# Shaping a nanobody against a NIL domain

The binder covers a patch where a helix lies beside a beta strand on the NIL domain-containing protein from Zeaxanthinibacter. The helix presents both charged and nonpolar side chains, while the strand offers an edge for backbone hydrogen bonds. All structures and binding effects here come from computation rather than measurement.

Target sequence: MKVLAHVKDFSSISDKMKIQRNLSKIMNVRILDSDLHTQALTILCGNEFALEQAIRELDRIGLPATFQVLNGQKRSSERSPQPVI

Starting nanobody (VHH): QVQLQESGGGLVQPGGSLRLSCAASGRTSSGYYTGWFRQAPGKGREFVASIRWDGGSTDYTDSVKGRFTISRDNAKNTMYLQMNNLKPEDTATYYCARFLTSDRIFSEETVLHWGQGTQVTVSS

Co-folded model of the target and the binder:
């Protein structure tokens, strides 16, 4: 799954290096792009567990983020509860 | 794929208590932040409470502080909302939610998975 992260405190080359160094160690996580000017990080996650590990690691290194699954087909992408069954 | 299943809703009198549960299925963790929203008839969904995976950070909307307590049992992959001193204005459908955030922005846009909803009705 491809994931876009907005990293509100991403403000320096040092932050970029921290992101690269720490996320590259996570199984099934690959950095596709990082953009300091837009504070955006694009990653490829093999599964939701890899995504959870990326979320956790960014918080651990002081760069907390909000994530958005791109082209996702999850029920949460519809923003509505399931009908009562 | 993760599915969230709420339970524990019902009809109670004002001043009563309920405990909601949210069990995550699909053998994954329930998420880094999880929590509850509620939706009263004719209103939008509003944030109620959230908890970090380790229990070390909780957030509550002001109208429930001191009455509601969120907790989490990671061994059971289950989250709880203890609701005490219930009031008629707490009447709503309650949804558990798994967030895609670590920056503590808890809005509908940051929810990855919603539960199916459980009804809480507070009426004499």
């Amino acid at each position: 799954m491809k994931v876009l992260a907005h990293v509100k405190d991403f403000s320096s080359i040092s932050d970029k290096m921290k992101i690269q160094r720490n996320l590259s160690k996570i199984m099934n996580v690959r950095i596709l792009d990082s953009d300091l000017h837009t504070q955006a990080l694009t990653i490829l996650c093999g599964n939701e567990f890899a995504l959870e590990q990326a979320i956790r690691e960014l918080d651990r290194i002081g760069l907390p983020a909000t994530f958005q699954v791109l082209n996702g087909q999850k029920r949460s992408s519809e923003r509505s509860p399931q009908p009562v069954i | 794929q993760v599915q969230l299943q709420e339970s524990g809703g019902g009809l109670v009198q004002p001043g009563g208590s309920l405990r909601l549960s949210c069990a995550a299925s699909g053998r994954t963790s329930s998420g880094y932040y999880t929590g509850w929203f509620r939706q009263a008839p004719g209103k939008g969904r509003e944030f109620v409470a959230s908890i970090r995976w380790d229990g070390g950070s909780t957030d509550y909307t002001d109208s429930v502080k001191g009455r509601f307590t969120i907790s989490r049992d990671n061994a059971k992959n289950t989250m709880y909302l203890q609701m005490n001193n219930l009031k008629p204005e707490d009447t709503a459908t309650y949804y558990c939610a798994r967030f895609l955030t670590s920056d503590r922005i808890f809005s509908e846009e940051t929810v990855l998975h919603w539960g199916q909803g459980t009804q809480v009705t507070v009426s004499s």

Residues are numbered sequentially along each chain, not by an antibody scheme. The target's helix contributes Glu48, Leu51, Glu52, Ile55, Arg56 and Asp59, and a loop containing Pro64 and Ala65 leads into the strand at Thr66. Each design makes one substitution in the incumbent, the best binder so far.

## 1. Asparagine in place of Tyr32

Tyr32, in the binder's CDR1, lies against the target's Ile55, Arg56 and Asp59. It hydrogen-bonds to Asp59 and, through its backbone, to Glu52. When you put asparagine here, predicted affinity falls sharply, and the starting design remains the incumbent.

The variant cannot be placed reliably on the target. Asparagine can form hydrogen bonds, but probably lacks the breadth to cover this stretch of helix.

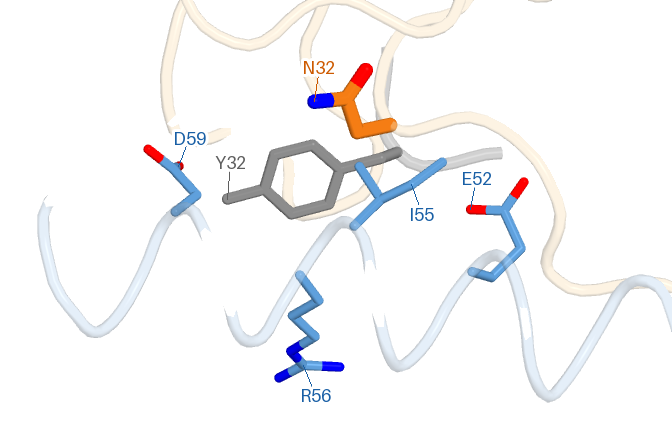
Asparagine (orange) in place of Tyr32 (gray), laid onto the earlier pose, with the target's Glu52, Ile55, Arg56 and Asp59 in blue. These views use one predicted model apiece and draw its polar contacts as dashes; some don't hold up in repeat predictions, and the text doesn't count them.

## 2. Tyrosine in place of Leu112

Leu112, in CDR3, only grazes the target's Glu48 and Val69. Against the target, the tyrosine form is predicted to perform better, and it becomes the incumbent.

Tyr112 rests against Glu48 and hydrogen-bonds to the target's Glu52. The binder's Ser29 also gains a hydrogen bond to Glu52, while its Arg98 loses the salt bridges to those glutamates. A ring tipped with a hydroxyl seems to suit this acidic spot, offering both packing and a donor for a carboxylate.

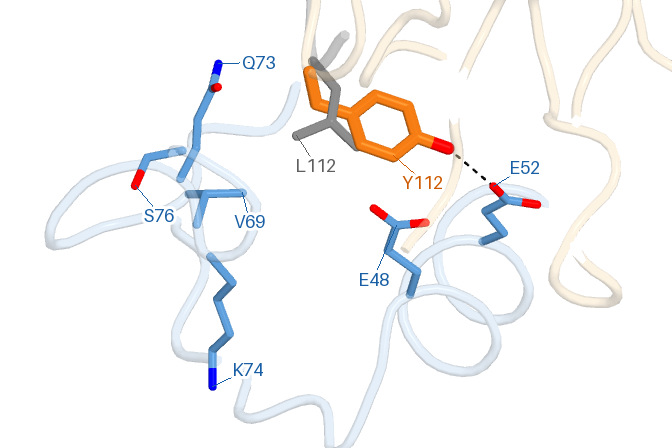
Tyrosine in place of Leu112, with target residues including Glu48, Glu52 and Val69.

## 3. Isoleucine in place of Thr101

Thr101, in CDR3, sits against the target's Thr66 and hydrogen-bonds to it and to the backbone of Ala65. Isoleucine here: a worse binder by prediction, so threonine stays.

Ile101 still touches Thr66, but the hydrogen bonds are gone. The pose shifts, costing the binder's Tyr112 its bond to Glu52 and its His113 its hold on Glu48. Both side chains are beta-branched, so the missing hydroxyl is the likely cause.

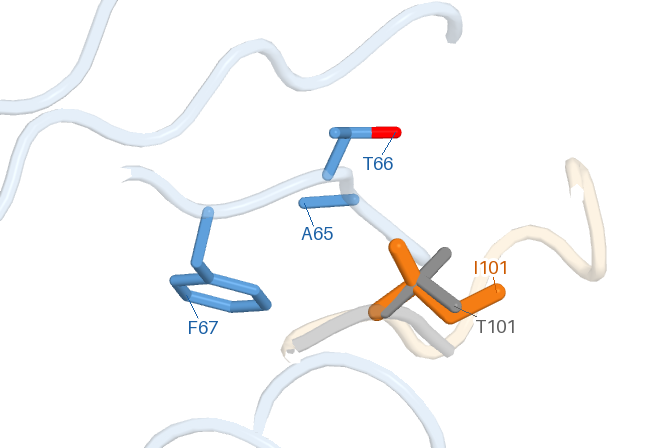
Isoleucine in place of Thr101, beside the target's Ala65, Thr66 and Phe67.

## 4. Phenylalanine in place of Tyr32

The incumbent's Tyr32 covers the target's Ile55, Arg56 and Asp59 and hydrogen-bonds to Asp59. With phenylalanine, predicted affinity is roughly retained, and the incumbent is unchanged.

Phe32 covers the same residues without the hydrogen bond. In a shifted pose, the binder's Thr28 and Ser29 engage the target's Glu48, while Tyr112 and His113 lose their hydrogen bonds. The ring appears to matter more than the hydroxyl, though the new contacts may hide some cost.

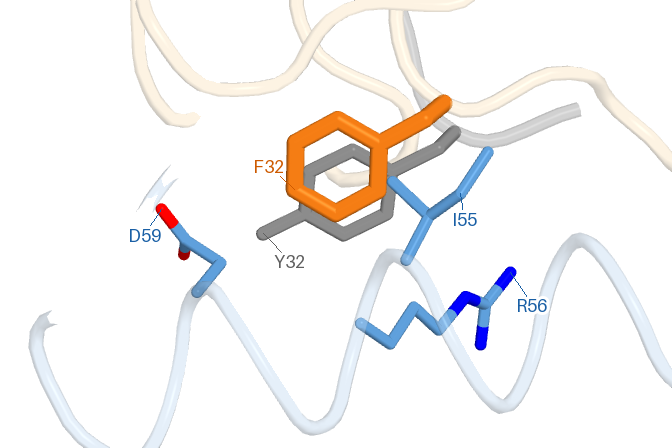
Phenylalanine in place of Tyr32, with the target's Ile55, Arg56 and Asp59.

## 5. Histidine in place of Ser102

Ser102, in CDR3, nestles against the target's Asp59 and Pro64 and hydrogen-bonds to the backbone of Ala65, partly through its own backbone. When you put histidine here, predicted affinity drops steeply, and the substitution is discarded.

No dependable binding arrangement emerges. The space between helix and loop is probably too tight for an imidazole ring, which would push the paired backbones apart.

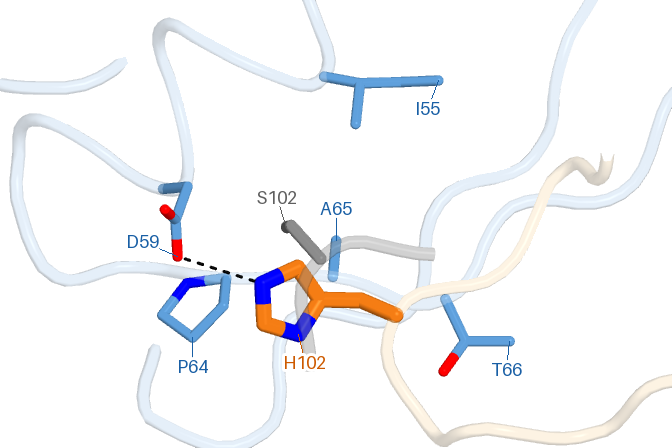
Histidine in place of Ser102, among the target's Ile55, Asp59, Pro64, Ala65 and Thr66.

## 6. Glycine in place of Arg98

Arg98, at the start of CDR3, now only brushes the target's Glu52. The glycine form is expected to perform worse than the incumbent, so arginine stays.

Gly98 makes no lasting contact, and the pose moves. The binder's Thr28 and Tyr112 gain hydrogen bonds to Glu48, but Gly31 and Tyr112 lose theirs to Glu52, as does Thr101 to Ala65. Arginine may help by supporting the loop or by keeping positive charge near the acidic helix.

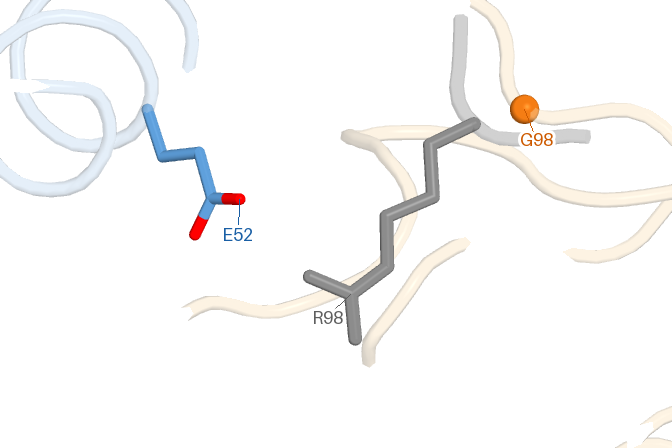
Glycine in place of Arg98, near the target's Glu52.

## 7. Methionine in place of Leu100

Leu100, in CDR3, contacts the target's Leu51 and Phe67 and pairs its backbone with that of Phe67. Methionine here: a better predicted binder, and the new incumbent.

Met100 keeps the backbone bond and lies along the target's Phe67, Gln68 and Val69. As the pose adjusts, the binder's Tyr112 reaches Leu51 and Arg98 regains its salt bridge to Glu52, though His113 no longer packs against Glu48. A flexible, unbranched nonpolar chain plausibly follows the strand better than leucine does.

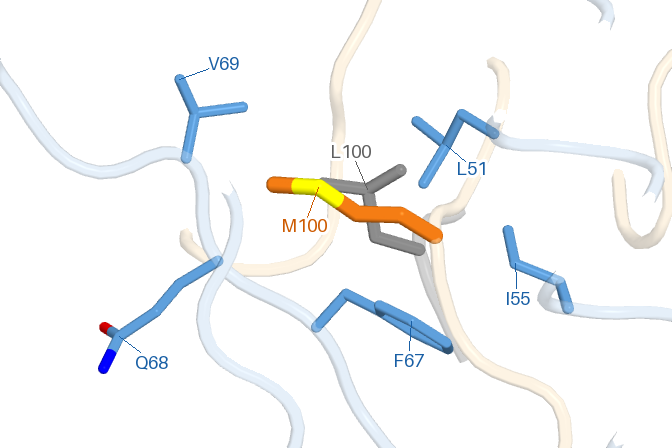
Methionine in place of Leu100, with the target's Leu51, Ile55, Phe67, Gln68 and Val69.

## 8. Alanine in place of Tyr32

The binder's Tyr32 still spans the target's Ile55, Arg56 and Asp59, with its hydrogen bond to Asp59. With alanine, computed affinity is greatly diminished, and the incumbent stands.

The model finds no convincing fit. As with asparagine, losing the ring probably leaves too little surface against the helix.

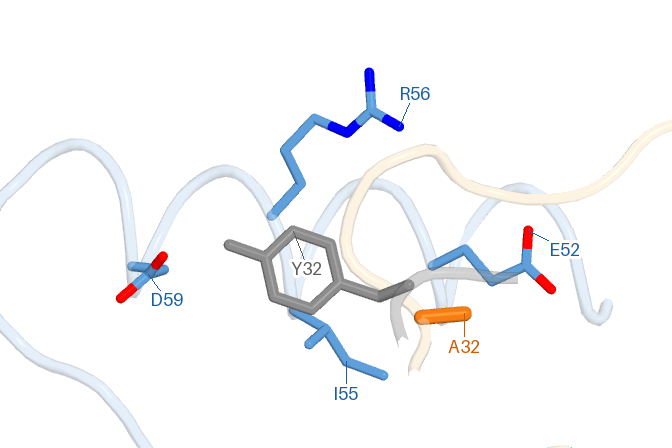
Alanine in place of Tyr32, laid onto the earlier pose beside the target's Glu52, Ile55, Arg56 and Asp59.

## 9. Glutamate in place of Ile105

Ile105, in CDR3, makes only glancing contact with the target's Thr66. When you put glutamate here, predicted affinity rises, and this design takes over as the incumbent.

Glu105 settles against Thr66, while the binder's Asp103 stops packing there. No new salt bridge or hydrogen bond appears, so the contacts explain little. A polar side chain may simply suit the rim of the interface better.

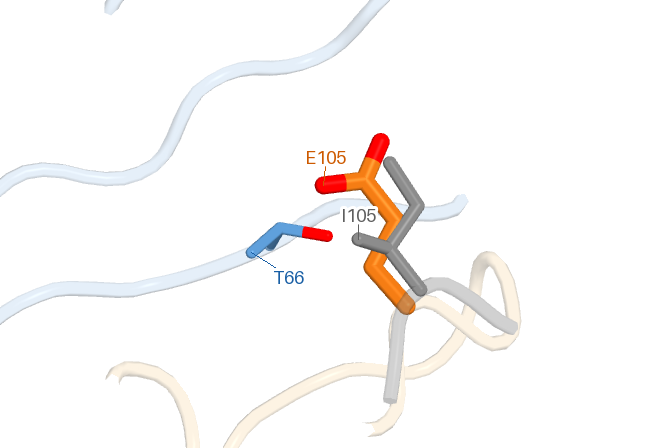
Glutamate in place of Ile105, next to the target's Thr66.

## 10. Tryptophan in place of Tyr112

The binder's Tyr112 now lies against the target's Glu48, Leu51 and Glu52 and hydrogen-bonds to Glu52. The tryptophan form is predicted to perform far worse, so tyrosine is kept.

Trp112 touches the target's Met1, Glu48, Leu51 and Val69 but leaves Glu52. In the altered pose, the binder's Thr28 and Arg98 engage Glu48, while His113 loses its hydrogen bond there. The larger ring apparently cannot reproduce tyrosine's fit or its bond to Glu52.

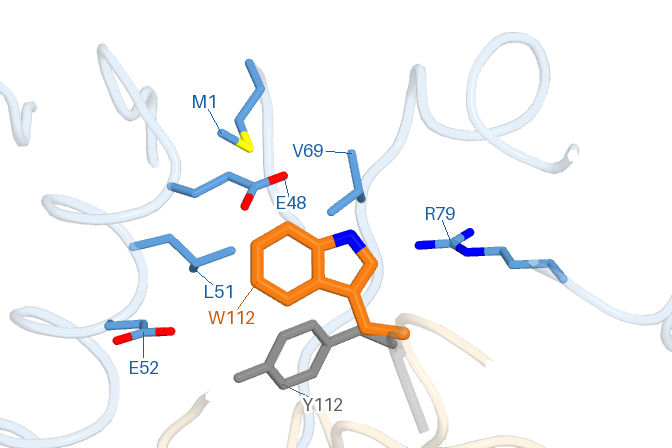
Tryptophan in place of Tyr112, with target residues including Met1, Glu48, Leu51, Glu52 and Val69.

## 11. Alanine in place of Tyr32, alongside Glu105

The incumbent now carries Glu105, and its Tyr32 has the same contacts with the target's Ile55, Arg56 and Asp59. Alanine in this background: a much worse predicted binder, and it is set aside.

This time a pose emerges, with Ala32 touching Ile55 and Asp59. The binder's Ser30 and Gly31 hydrogen-bond to Arg56, and its Arg52 forms a salt bridge with Asp59, but Met100 loses Val69 and Tyr112 loses Leu51. New polar contacts seem unable to replace the ring's packing.

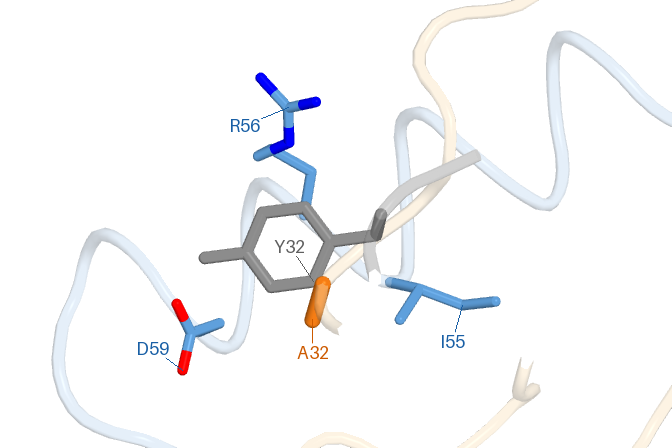
Alanine in place of Tyr32, with the target's Ile55, Arg56 and Asp59.

## 12. Leucine in place of Phe99

Phe99, in CDR3, scarcely reaches the target's Ile55. With leucine, predicted affinity is diminished, and phenylalanine stays.

Leu99 is just as remote. The binder's Gly31 loses its backbone bond to the target's Glu52, while Asp103 packs against Thr66 again. The effect is probably indirect, with phenylalanine helping to hold the binder's loops in shape.

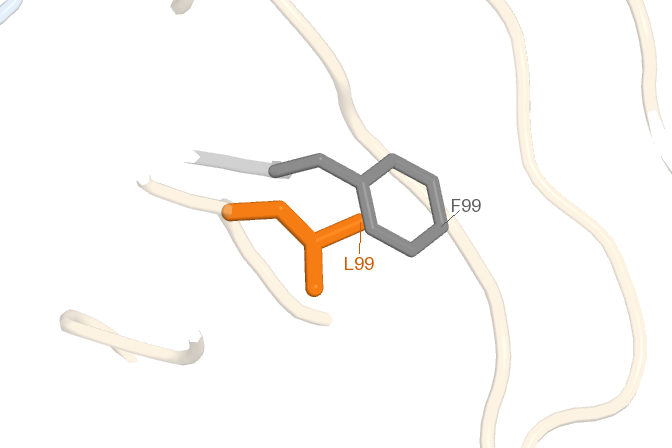
Leucine in place of Phe99, with no target residue close enough to draw.

## 13. Histidine in place of Tyr112

The binder's Tyr112 covers the target's Glu48, Leu51 and Glu52, hydrogen-bonding to the last. When you put histidine here, expected affinity falls a long way, and the incumbent remains.

The variant has no trustworthy placement. Histidine may be too short and polar to cover Leu51 while reaching Glu52. Together with the tryptophan result, this suggests that an aromatic ring alone is not enough.

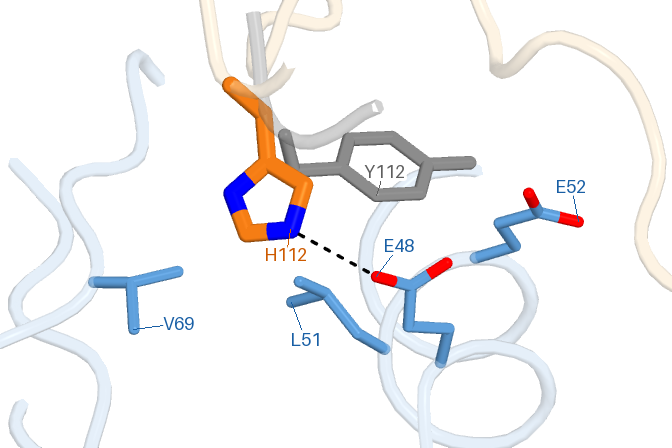
Histidine in place of Tyr112, with the target's Glu48, Leu51, Glu52 and Val69.

## 14. Leucine in place of Asp103

Asp103, in CDR3, rests on the target's Pro64 and Ala65 and hydrogen-bonds to Thr66. The leucine form is computed to perform far worse than the incumbent and is dropped.

Leu103 touches the target's Lys8, Pro64, Ala65 and Thr66, but cannot make that hydrogen bond. The pose shifts, and the binder loses the contacts of Trp53 with Arg56 and Ser102 with Pro64, along with the hydrogen bond from Thr101 to Thr66. Aspartate probably secures a polar network that nonpolar contact cannot replace.

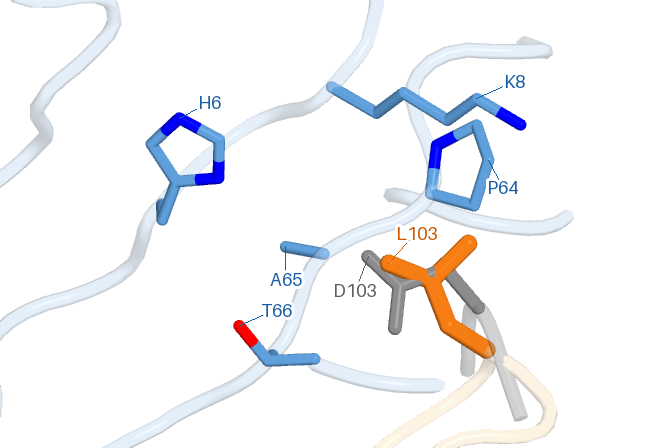
Leucine in place of Asp103, with the target's His6, Lys8, Pro64, Ala65 and Thr66.

## 15. Serine in place of Glu109

Glu109, in CDR3, has only marginal contact with the target's Phe67. Serine here: essentially no change in predicted binding, so the incumbent keeps glutamate.

Ser109 is equally peripheral, and the other contacts hold. The position seems to contribute little to the interface.

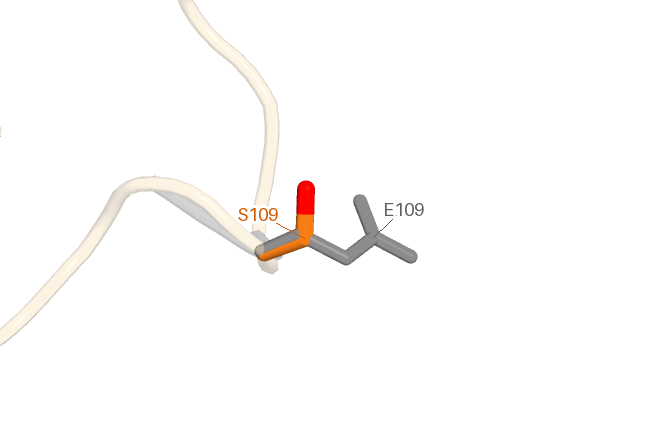
Serine in place of Glu109, with no target residue near enough to show.

## 16. Histidine in place of Met100

The binder's Met100 runs along the target's Phe67, Gln68 and Val69, its backbone bonded to Phe67. With histidine, predicted affinity is severely diminished, and methionine stays.

The complex cannot be modelled with confidence. A rigid, polar ring is probably a poor match for a largely nonpolar site that accepts leucine and prefers methionine.

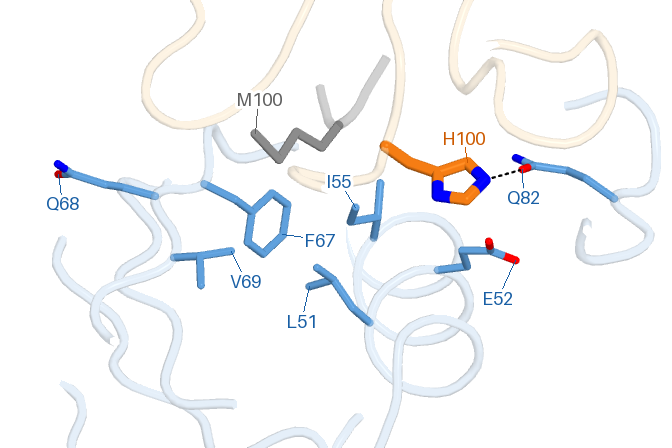
Histidine in place of Met100, with target residues including Leu51, Ile55, Phe67, Gln68 and Val69.

## What this target wants

The best design comes from step 9 and carries tyrosine in place of Leu112, methionine in place of Leu100 and glutamate in place of Ile105. It is predicted to bind far better than the starting nanobody, with a confidently modelled interface.

Final sequence: QVQLQESGGGLVQPGGSLRLSCAASGRTSSGYYTGWFRQAPGKGREFVASIRWDGGSTDYTDSVKGRFTISRDNAKNTMYLQMNNLKPEDTATYYCARFMTSDREFSEETVYHWGQGTQVTVSS

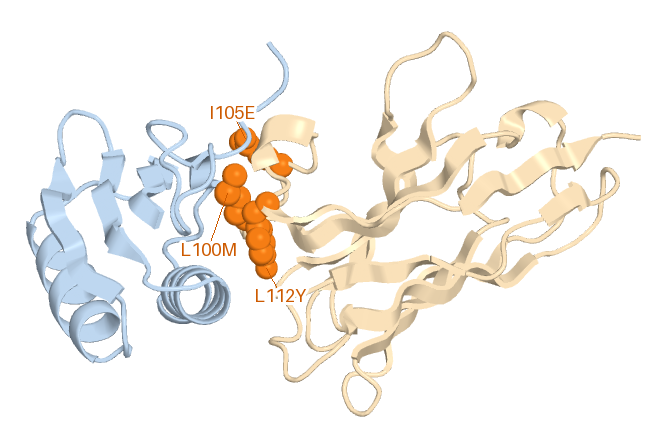
The final complex, with the target in pale blue, the binder in pale orange and the substituted side chains as orange spheres.

Along the target's helix, the predictions favor tyrosine or phenylalanine at binder position 32, covering Ile55, Arg56 and Asp59. At binder position 112 they favor tyrosine, which covers Leu51 and hydrogen-bonds to Glu52. The binder's Arg98 and Phe99 are worth keeping, even when their direct contact looks faint.

Along the target's strand and adjoining loop, they favor a flexible nonpolar methionine at binder position 100, followed by the small hydrogen-bonding side chains of Thr101, Ser102 and Asp103. At the rim, glutamate is preferred to isoleucine at 105, and 109 accepts glutamate or serine.

The predictions argue against small side chains at binder position 32, tryptophan or histidine at 112, histidine at 100 or 102, and nonpolar replacements for the residues that hydrogen-bond to the target's Thr66.